# Tuning a nanobody against a Rhizobium aldehyde-activating protein

The target is an aldehyde-activating protein from Rhizobium, or possibly one domain of it: MTRLATCCCGELSATTNGPPAMVALCNCRSCQRRTGSAFGVAVLFNSENVQCAGEAKGYTRAGDSGHDVTFNFCPGCGTTVYWMPDAYPGFTAVGLGCFEDPSGLEPETVVYGRLQHPWVKLQAG

The starting nanobody, numbered sequentially along its chain: QLQLVESGGGLVQAGGSMRLSCAASRNISKWLVGWHRQAPGKQRELVAKILKDFTYYADSVKGRFTISRDNTKNTVYLQMNSLKVEDTAVYYCAAFEISTQEYYWGQGTQVTVSS

Here is the predicted structure of the unmutated complex.
């Protein structure tokens, strides 16, 4: 199905078609800093199934494989909406919190679990 | 921890077909798995990847190569059709464990395409 993800002010958006390839909860420090939160949650799609609209500004850093990754954020409100992770060529990640309706997008993989804050409890089932 | 064993390489005439196999020593059904190749004097390049049922192909092989897998056998395949001399390379299987962000590589199998 089609899903809509937007930044806080609505000017930057990503429209996704079909099911995600993966939903990952990442505890790495970069994801924590990017979100200003205890972890980030990325919803991964084949890039051909993601259509982006609106003006984005990029923040580029070296990814885990040594290639650059650019995080696309709204210049008006600052929300990072999408990026192409360096480990997943041909895939686009969308921030879970940007989806209008995130139902069914539950994380199936926890990345860098050793960096999970001890006060975070993740429930199964 | 993970062993990857490639098989199926060899000599083939241009226009021919060949299927490579990568057998894993443990369950890789949730891993990102793929094939890379390295021609003499060139850098190793990505050929194809598969994550669950989602596939990615380099432009140079789209329409000619198909990646697939059989999770009951912990095996990933690369079906190579309409082979060209420029496909000559050592082909490496690679598996990426998403939770740890670590790569595991096979030893490679030679594919030689003769004109």
């Amino acid at each position: 199905m089609t899903r809509l993800a937007t930044c806080c002010c609505g000017e930057l958006s990503a429209t996704t078609n079909g099911p995600p390839a993966m939903v990952a909860l990442c505890n790495c420090r970069s994801c924590q800093r990017r979100t200003g939160s205890a972890f980030g949650v990325a919803v991964l799609f084949n890039s051909e199934n993601v259509q982006c609209a609106g003006e984005a500004k990029g923040y580029t850093r070296a990814g885990d494989s040594g290639h650059d990754v650019t995080f696309n954020f709204c210049p008006g409100c600052g929300t990072t909406v999408y990026w192409m992770p360096d480990a997943y060529p041909g895939f686009t990640a969308v921030g879970l919190g940007c989806f209008e309706d995130p139902s069914g997008l539950e994380p199936e993989t926890v990345v860098y679990g050793r960096l999970q804050h001890p006060w975070v409890k993740l429930q199964a089932g | 921890q993970l062993q990857l064993v490639e098989s199926g390489g060899g000599l083939v005439q241009a226009g021919g077909s060949m299927r490579l196999s990568c057998a894993a020593s443990r369950n890789i059904s949730k891993w990102l798995v793929g094939w890379h190749r390295q021609a003499p004097g060139k850098q190793r390049e990505l050929v194809a990847k598969i994550l669950k049922d989602f596939t990615y192909y380099a432009d140079s092989v789209k329409g000619r190569f198909t990646i697939s897998r059989d999770n009951t056998k912990n095996t990933v395949y690369l079906q190579m059709n309409s082979l060209k001399v420029e496909d000559t390379a050592v082909y490496y299987c690679a598996a990426f464990e998403i939770s740890t962000q670590e790569y595991y590589w096979g030893q490679g199998t030679q594919v030689t395409v003769s004109s």

All structures here are predictions, and each outcome is computed from the modelled interface rather than measured.

## The CDR2 and CDR3 contacts

The first candidate, Phe54Ile + Gln101Glu, ranks worse than the starting nanobody. Phe54 in CDR2 lies across the target's Pro19, Pro20, Ala21 and Phe91, while Gln101 in CDR3 rests against target Val111 and Tyr112. With a ring removed and a charge added, the model cannot place the binder reliably, and neither swap can be singled out.

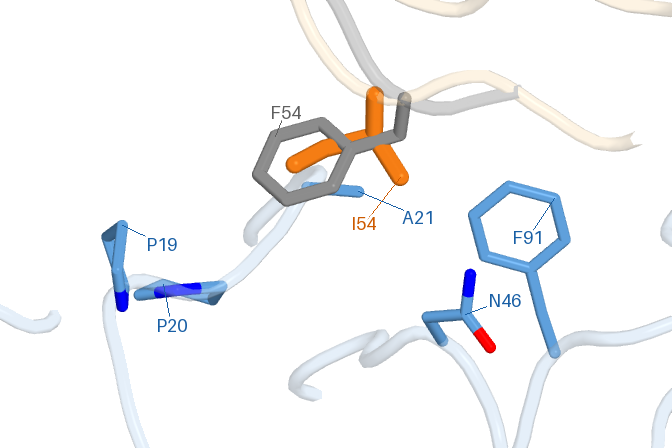
Phe54Ile, with the old side chain in gray, the new one in orange, and target Pro19, Pro20, Ala21 and Phe91 in blue. Throughout, dashed lines are the polar contacts of just the one model drawn; the text counts only contacts that most of the models share.

Gln101Ile is predicted to impair binding relative to the parent, meaning the best design so far. Isoleucine might seem a natural partner for target Val111 and Tyr112, but no dependable complex emerges. This position may prefer a flexible side chain with a polar tip.

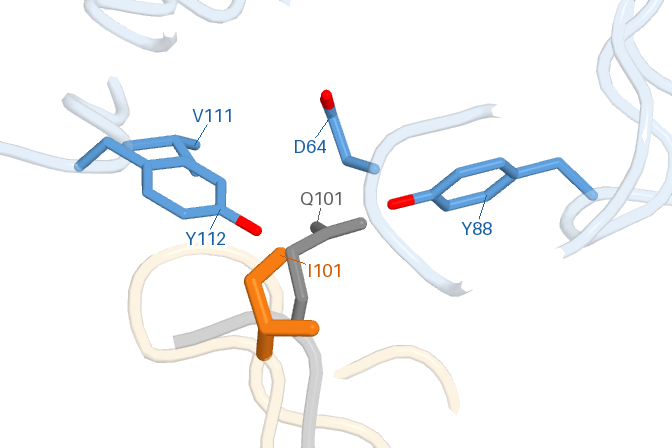
Gln101Ile beside target Tyr88, Val111 and Tyr112.

Thr100Asp + Tyr103Asp, both in CDR3, ranks better and becomes the parent. Thr100 has no stable partner, and Asp100 only grazes target Tyr112. Tyr103 merely brushes target Ala87, whereas Asp103 hydrogen-bonds to target His67, a good match for a carboxylate. The binder's Gln101 also gains a hydrogen bond to target Tyr88. These bonds plausibly explain the gain, though the swaps are not tested separately.

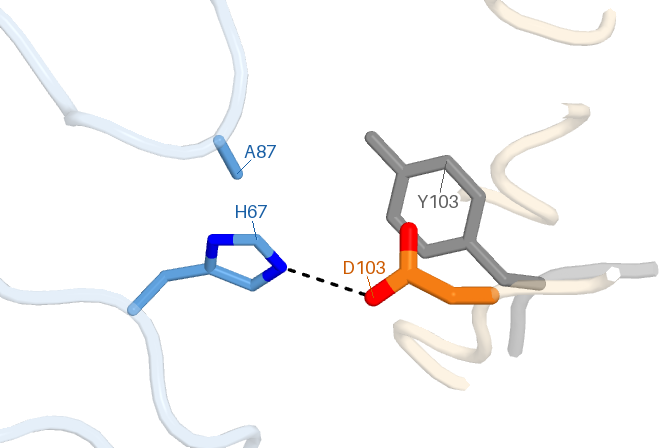
Tyr103Asp with target His67 and Ala87.

## Around target Tyr88 and Phe91

The calculation strongly disfavors Leu32Phe + Leu51Val. In the parent, Leu32 in CDR1 meets target Tyr88, and Leu51 in CDR2 meets target Phe91. Both replacements are hydrophobic, yet the binder's placement becomes uncertain, suggesting that shape matters at one or both sites.

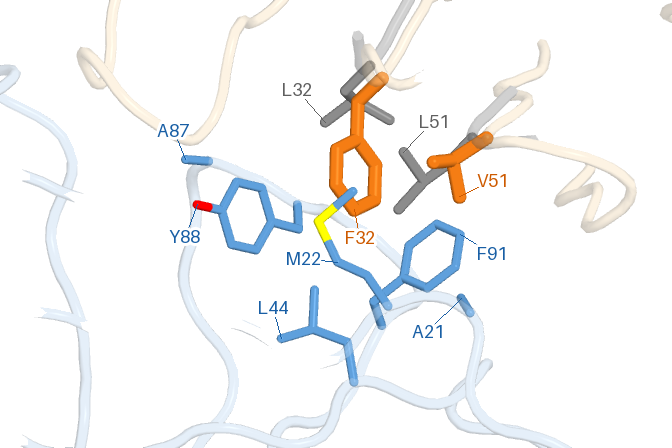
Leu32Phe + Leu51Val among target Met22, Tyr88 and Phe91.

Leu32Met ranks about level with the parent, so leucine stays. Methionine keeps the contact with target Tyr88, which apparently accepts either of these similarly sized nonpolar chains.

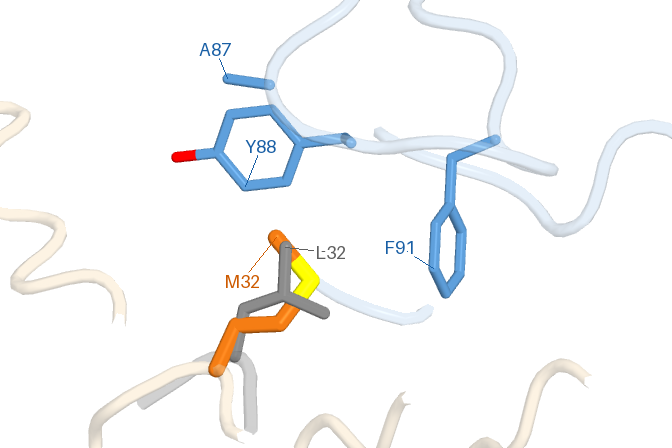
Leu32Met near target Ala87, Tyr88 and Phe91.

With Ile98Met, the nanobody is less likely to bind, by the model. Ile98 in CDR3 sits against target Met22 and Tyr88, and the methionine version yields no trustworthy arrangement to compare. The stiffer, branched isoleucine may fill this spot better.

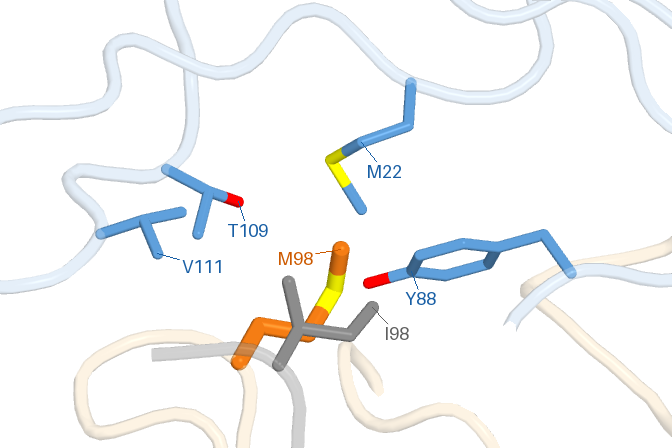
Ile98Met with target Met22, Tyr88 and Val111.

Phe54Tyr + Phe96Tyr + Ser99Thr ranks far worse. Besides Phe54, this alters two CDR3 residues: Phe96 leans on target Ala87 and Tyr88, and Ser99 hydrogen-bonds to the backbone of target Val110 and pairs backbone to backbone with target Tyr112. Extra hydroxyls or a methyl could crowd these sites, but without a reliable structure the cause stays open.

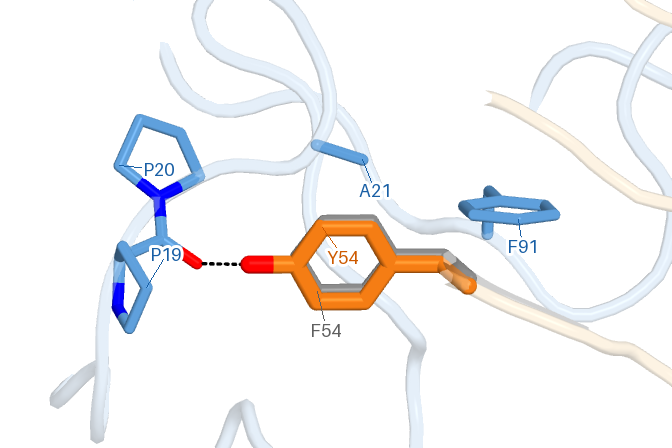
Phe54Tyr beside target Pro19, Pro20, Ala21 and Phe91.

Phe54Leu + Asp103Arg is predicted to impair binding severely. It removes the ring covering the target's Pro19 to Ala21 stretch and replaces the short acidic partner of target His67 with a long, positive chain. Either loss could matter, and the model settles on no clear binding mode.

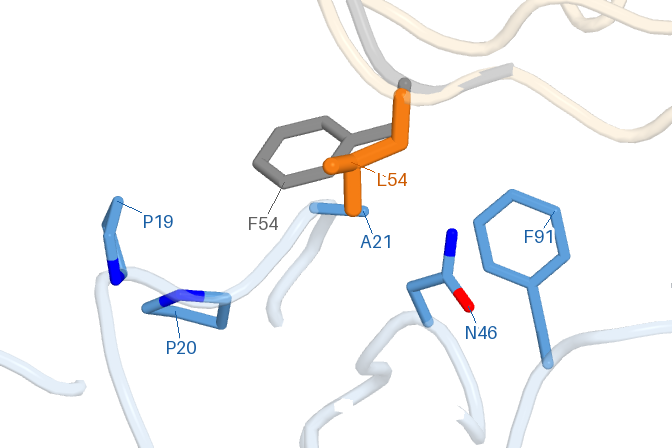
Phe54Leu near target Pro19, Pro20, Ala21 and Phe91.

The calculation favors Tyr56Val, which is carried forward. In CDR2, Tyr56 contacts target Pro89 and Gly90, while Val56 contacts Gly90 and Phe91. A compact side chain may nestle better beside that target ring. The gain comes despite a lost salt bridge between binder Lys62 and target Glu48.

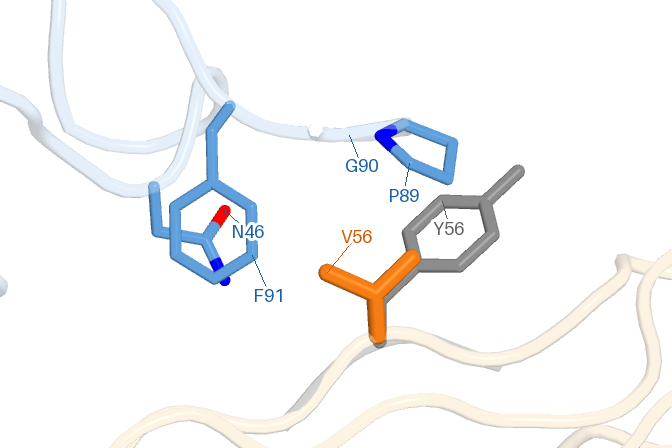
Tyr56Val with target Pro89, Gly90 and Phe91.

## Target Glu108, Tyr112 and the proline pair

Lys52Arg + Gln101Glu ranks far worse than the new parent. In CDR2, Arg52 keeps the salt bridge to target Glu108 but loses lysine's packing against target Ala21 and its hydrogen bond to that residue's backbone. Glu101 stays against target Tyr112 and hydrogen-bonds to it, giving up glutamine's bond to target Tyr88 and its contact with Val111. These losses may add up.

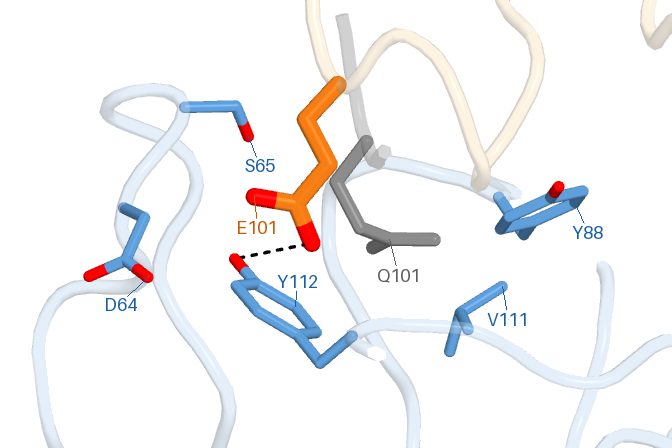
Gln101Glu among target Tyr88, Val111 and Tyr112.

Phe54Trp + Phe96Trp makes binding much less likely, by the model. Both positions remain aromatic, but no credible complex forms. Tryptophan may be too bulky beside target Pro19 and Pro20, beside target Ala87 and Tyr88, or in both places.

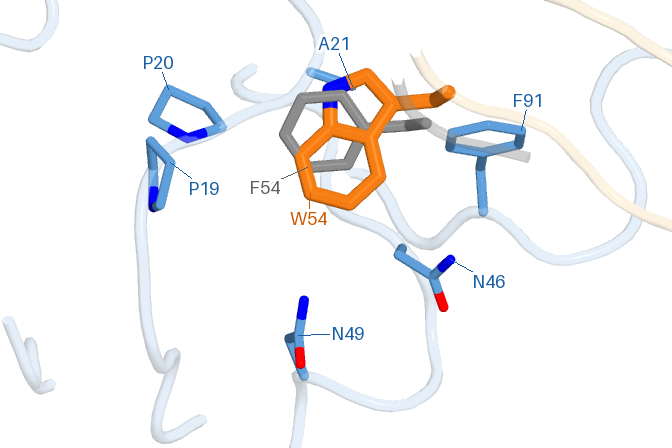
Phe54Trp with target Pro19, Pro20, Ala21 and Phe91.

Gln101Glu alone ranks worse. Again the hydrogen bond moves from target Tyr88 to Tyr112, and the contact with target Val111 disappears. In this parent, that appears to be a poor trade.

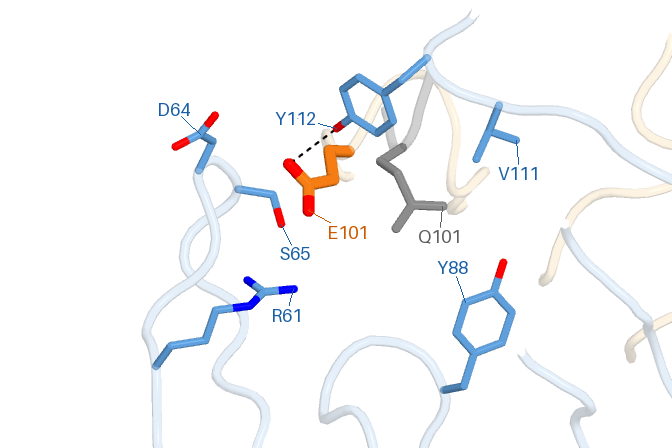
Gln101Glu near target Ser65, Tyr88, Val111 and Tyr112.

Phe54His is disfavored by the calculation. Histidine still reaches target Ala21 and Phe91 but lets go of Pro19 and Pro20. Prolines stack well against aromatic faces, and the smaller, more polar ring probably covers this patch less effectively.

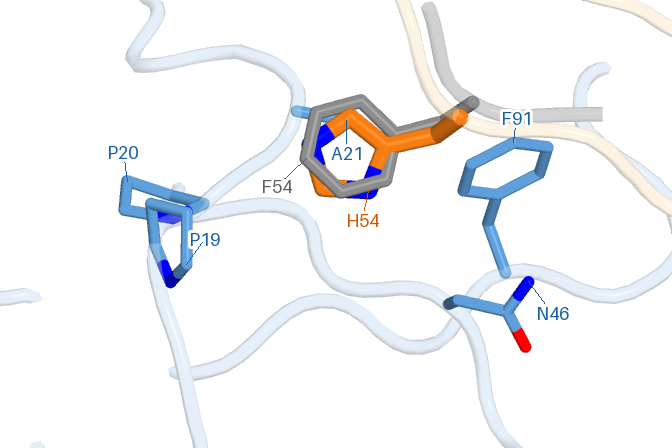
Phe54His beside target Pro19, Pro20, Ala21 and Phe91.

Lys52Arg alone leaves predicted binding essentially unchanged and is not adopted. Arginine preserves both the salt bridge to target Glu108 and the hydrogen bond to the backbone of target Ala21, losing only the packing there. Either positive side chain seems to serve.

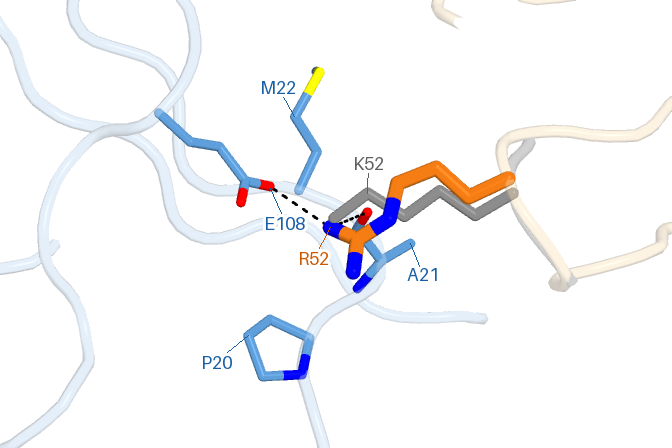
Lys52Arg with target Ala21 and Glu108.

## The base of CDR2 and target Pro89

Lys49Ile + Lys52Arg + Gln101Glu ranks better, and all three swaps enter the parent. Lys49 in CDR2 touches target Pro89, while Ile49 reaches target Phe91 as well. Arg52 retains only its salt bridge to target Glu108. Glu101 lies against target Ser65, Val111 and Tyr112, hydrogen-bonding to Tyr112 instead of Tyr88.

Because the other two swaps together rank far worse on the same parent, Lys49Ile makes the difference in this combination. A likely reason is that a nonpolar side chain suits the target's proline and phenylalanine better than a charged one.

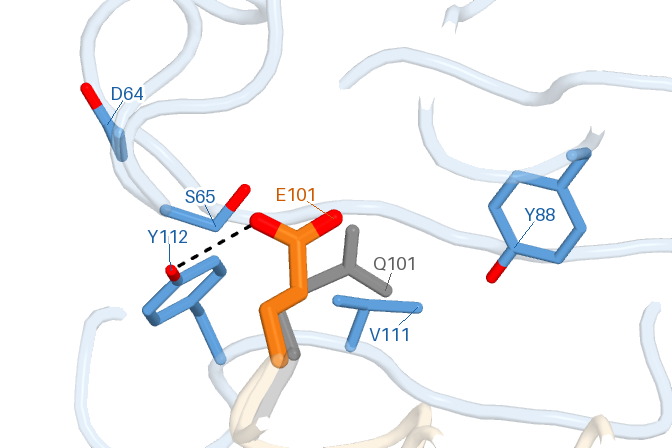
Gln101Glu beside target Ser65, Tyr88, Val111 and Tyr112.

Ile49Met + Leu51Ile is heavily disfavored by the calculation. The parent's Ile49 and Leu51 share target Phe91 and also touch target Pro89 and Tyr88, respectively. Altered branching may spoil that joint fit, but the predicted complex is too uncertain to show how.

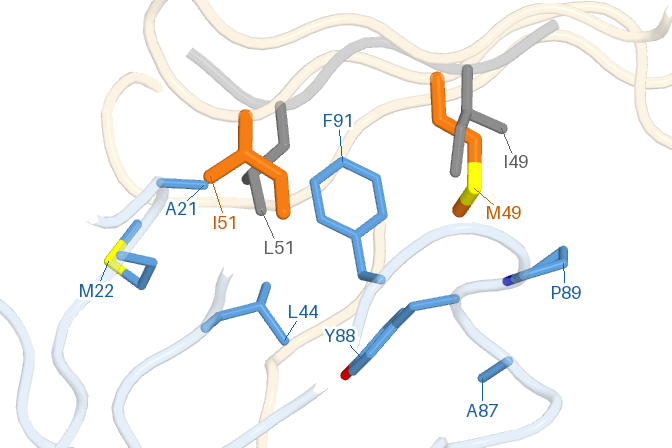
Ile49Met + Leu51Ile among target Tyr88, Pro89 and Phe91.

With Ile49Trp, the candidate ranks far worse, and the model finds no convincing way to seat it. The space that isoleucine occupies against target Pro89 and Phe91 is probably too small for a double ring.

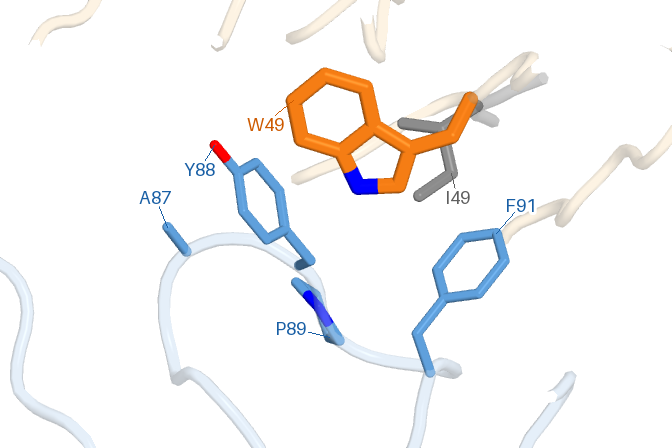
Ile49Trp near target Tyr88, Pro89 and Phe91.

Ile49Leu is predicted to impair binding. Leucine holds target Pro89 but loses Phe91, and the effects spread. Binder Leu51 gains a contact with target Ala21, but framework Leu46 leaves target Pro89, and binder Ile98 leaves target Met22 and Tyr88. Since leucine and isoleucine are the same size, the position of the branch seems to matter.

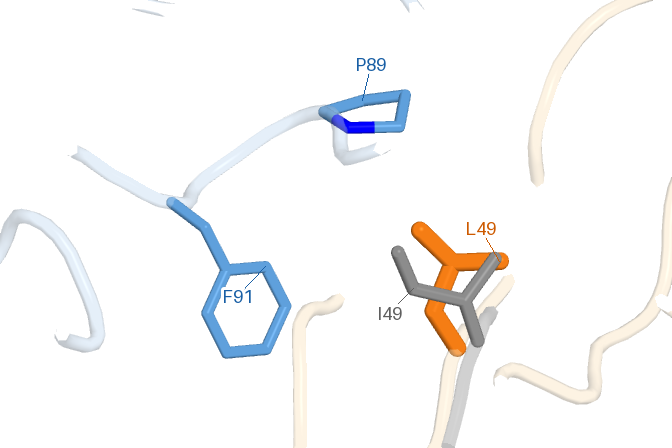
Ile49Leu with target Pro89 and Phe91.

## The whole interface

The best design carries Lys49Ile + Lys52Arg + Tyr56Val + Thr100Asp + Gln101Glu + Tyr103Asp and ranks far better than the start, with a confidently predicted interface: QLQLVESGGGLVQAGGSMRLSCAASRNISKWLVGWHRQAPGKQRELVAIILRDFTVYADSVKGRFTISRDNTKNTVYLQMNSLKVEDTAVYYCAAFEISDEEDYWGQGTQVTVSS

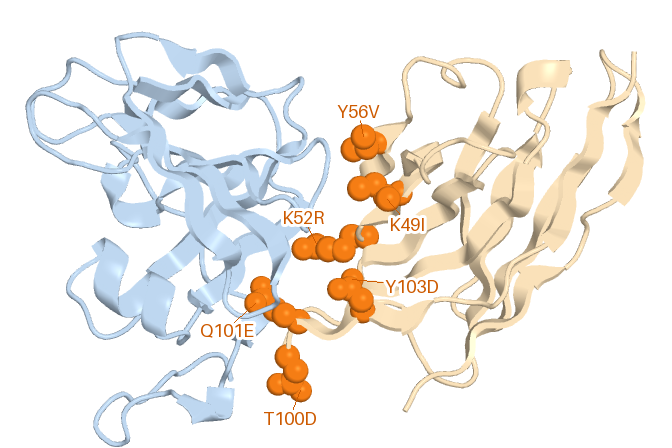
The final complex, with the target in pale blue, the binder in pale orange and the side chains that differ from the start as orange spheres.

The predictions favor a closely fitted nonpolar surface around target Tyr88, Pro89 and Phe91. On the binder, that means isoleucine at 49 and 98, leucine at 46 and 51, a compact valine at 56, leucine or methionine at 32, and phenylalanine at 96. Phe54 extends this surface over target Pro19 and Pro20. Every candidate replacing it ranks worse, although only histidine is tested alone.

Around that core, the model favors a positive residue at binder position 52 for target Glu108 and an aspartate at 103 for target His67, the latter introduced together with Asp100. Hydrogen bonds involving backbone atoms link binder Thr55 to target Asn46, and binder Ser99 to target Val110 and Tyr112. Binder position 101 suits a polar side chain, with glutamate favored only in the combination with Ile49 and Arg52.

The calculations argue against larger rings in the core and against assuming that similar hydrophobic residues are interchangeable, especially at binder positions 49 and 98.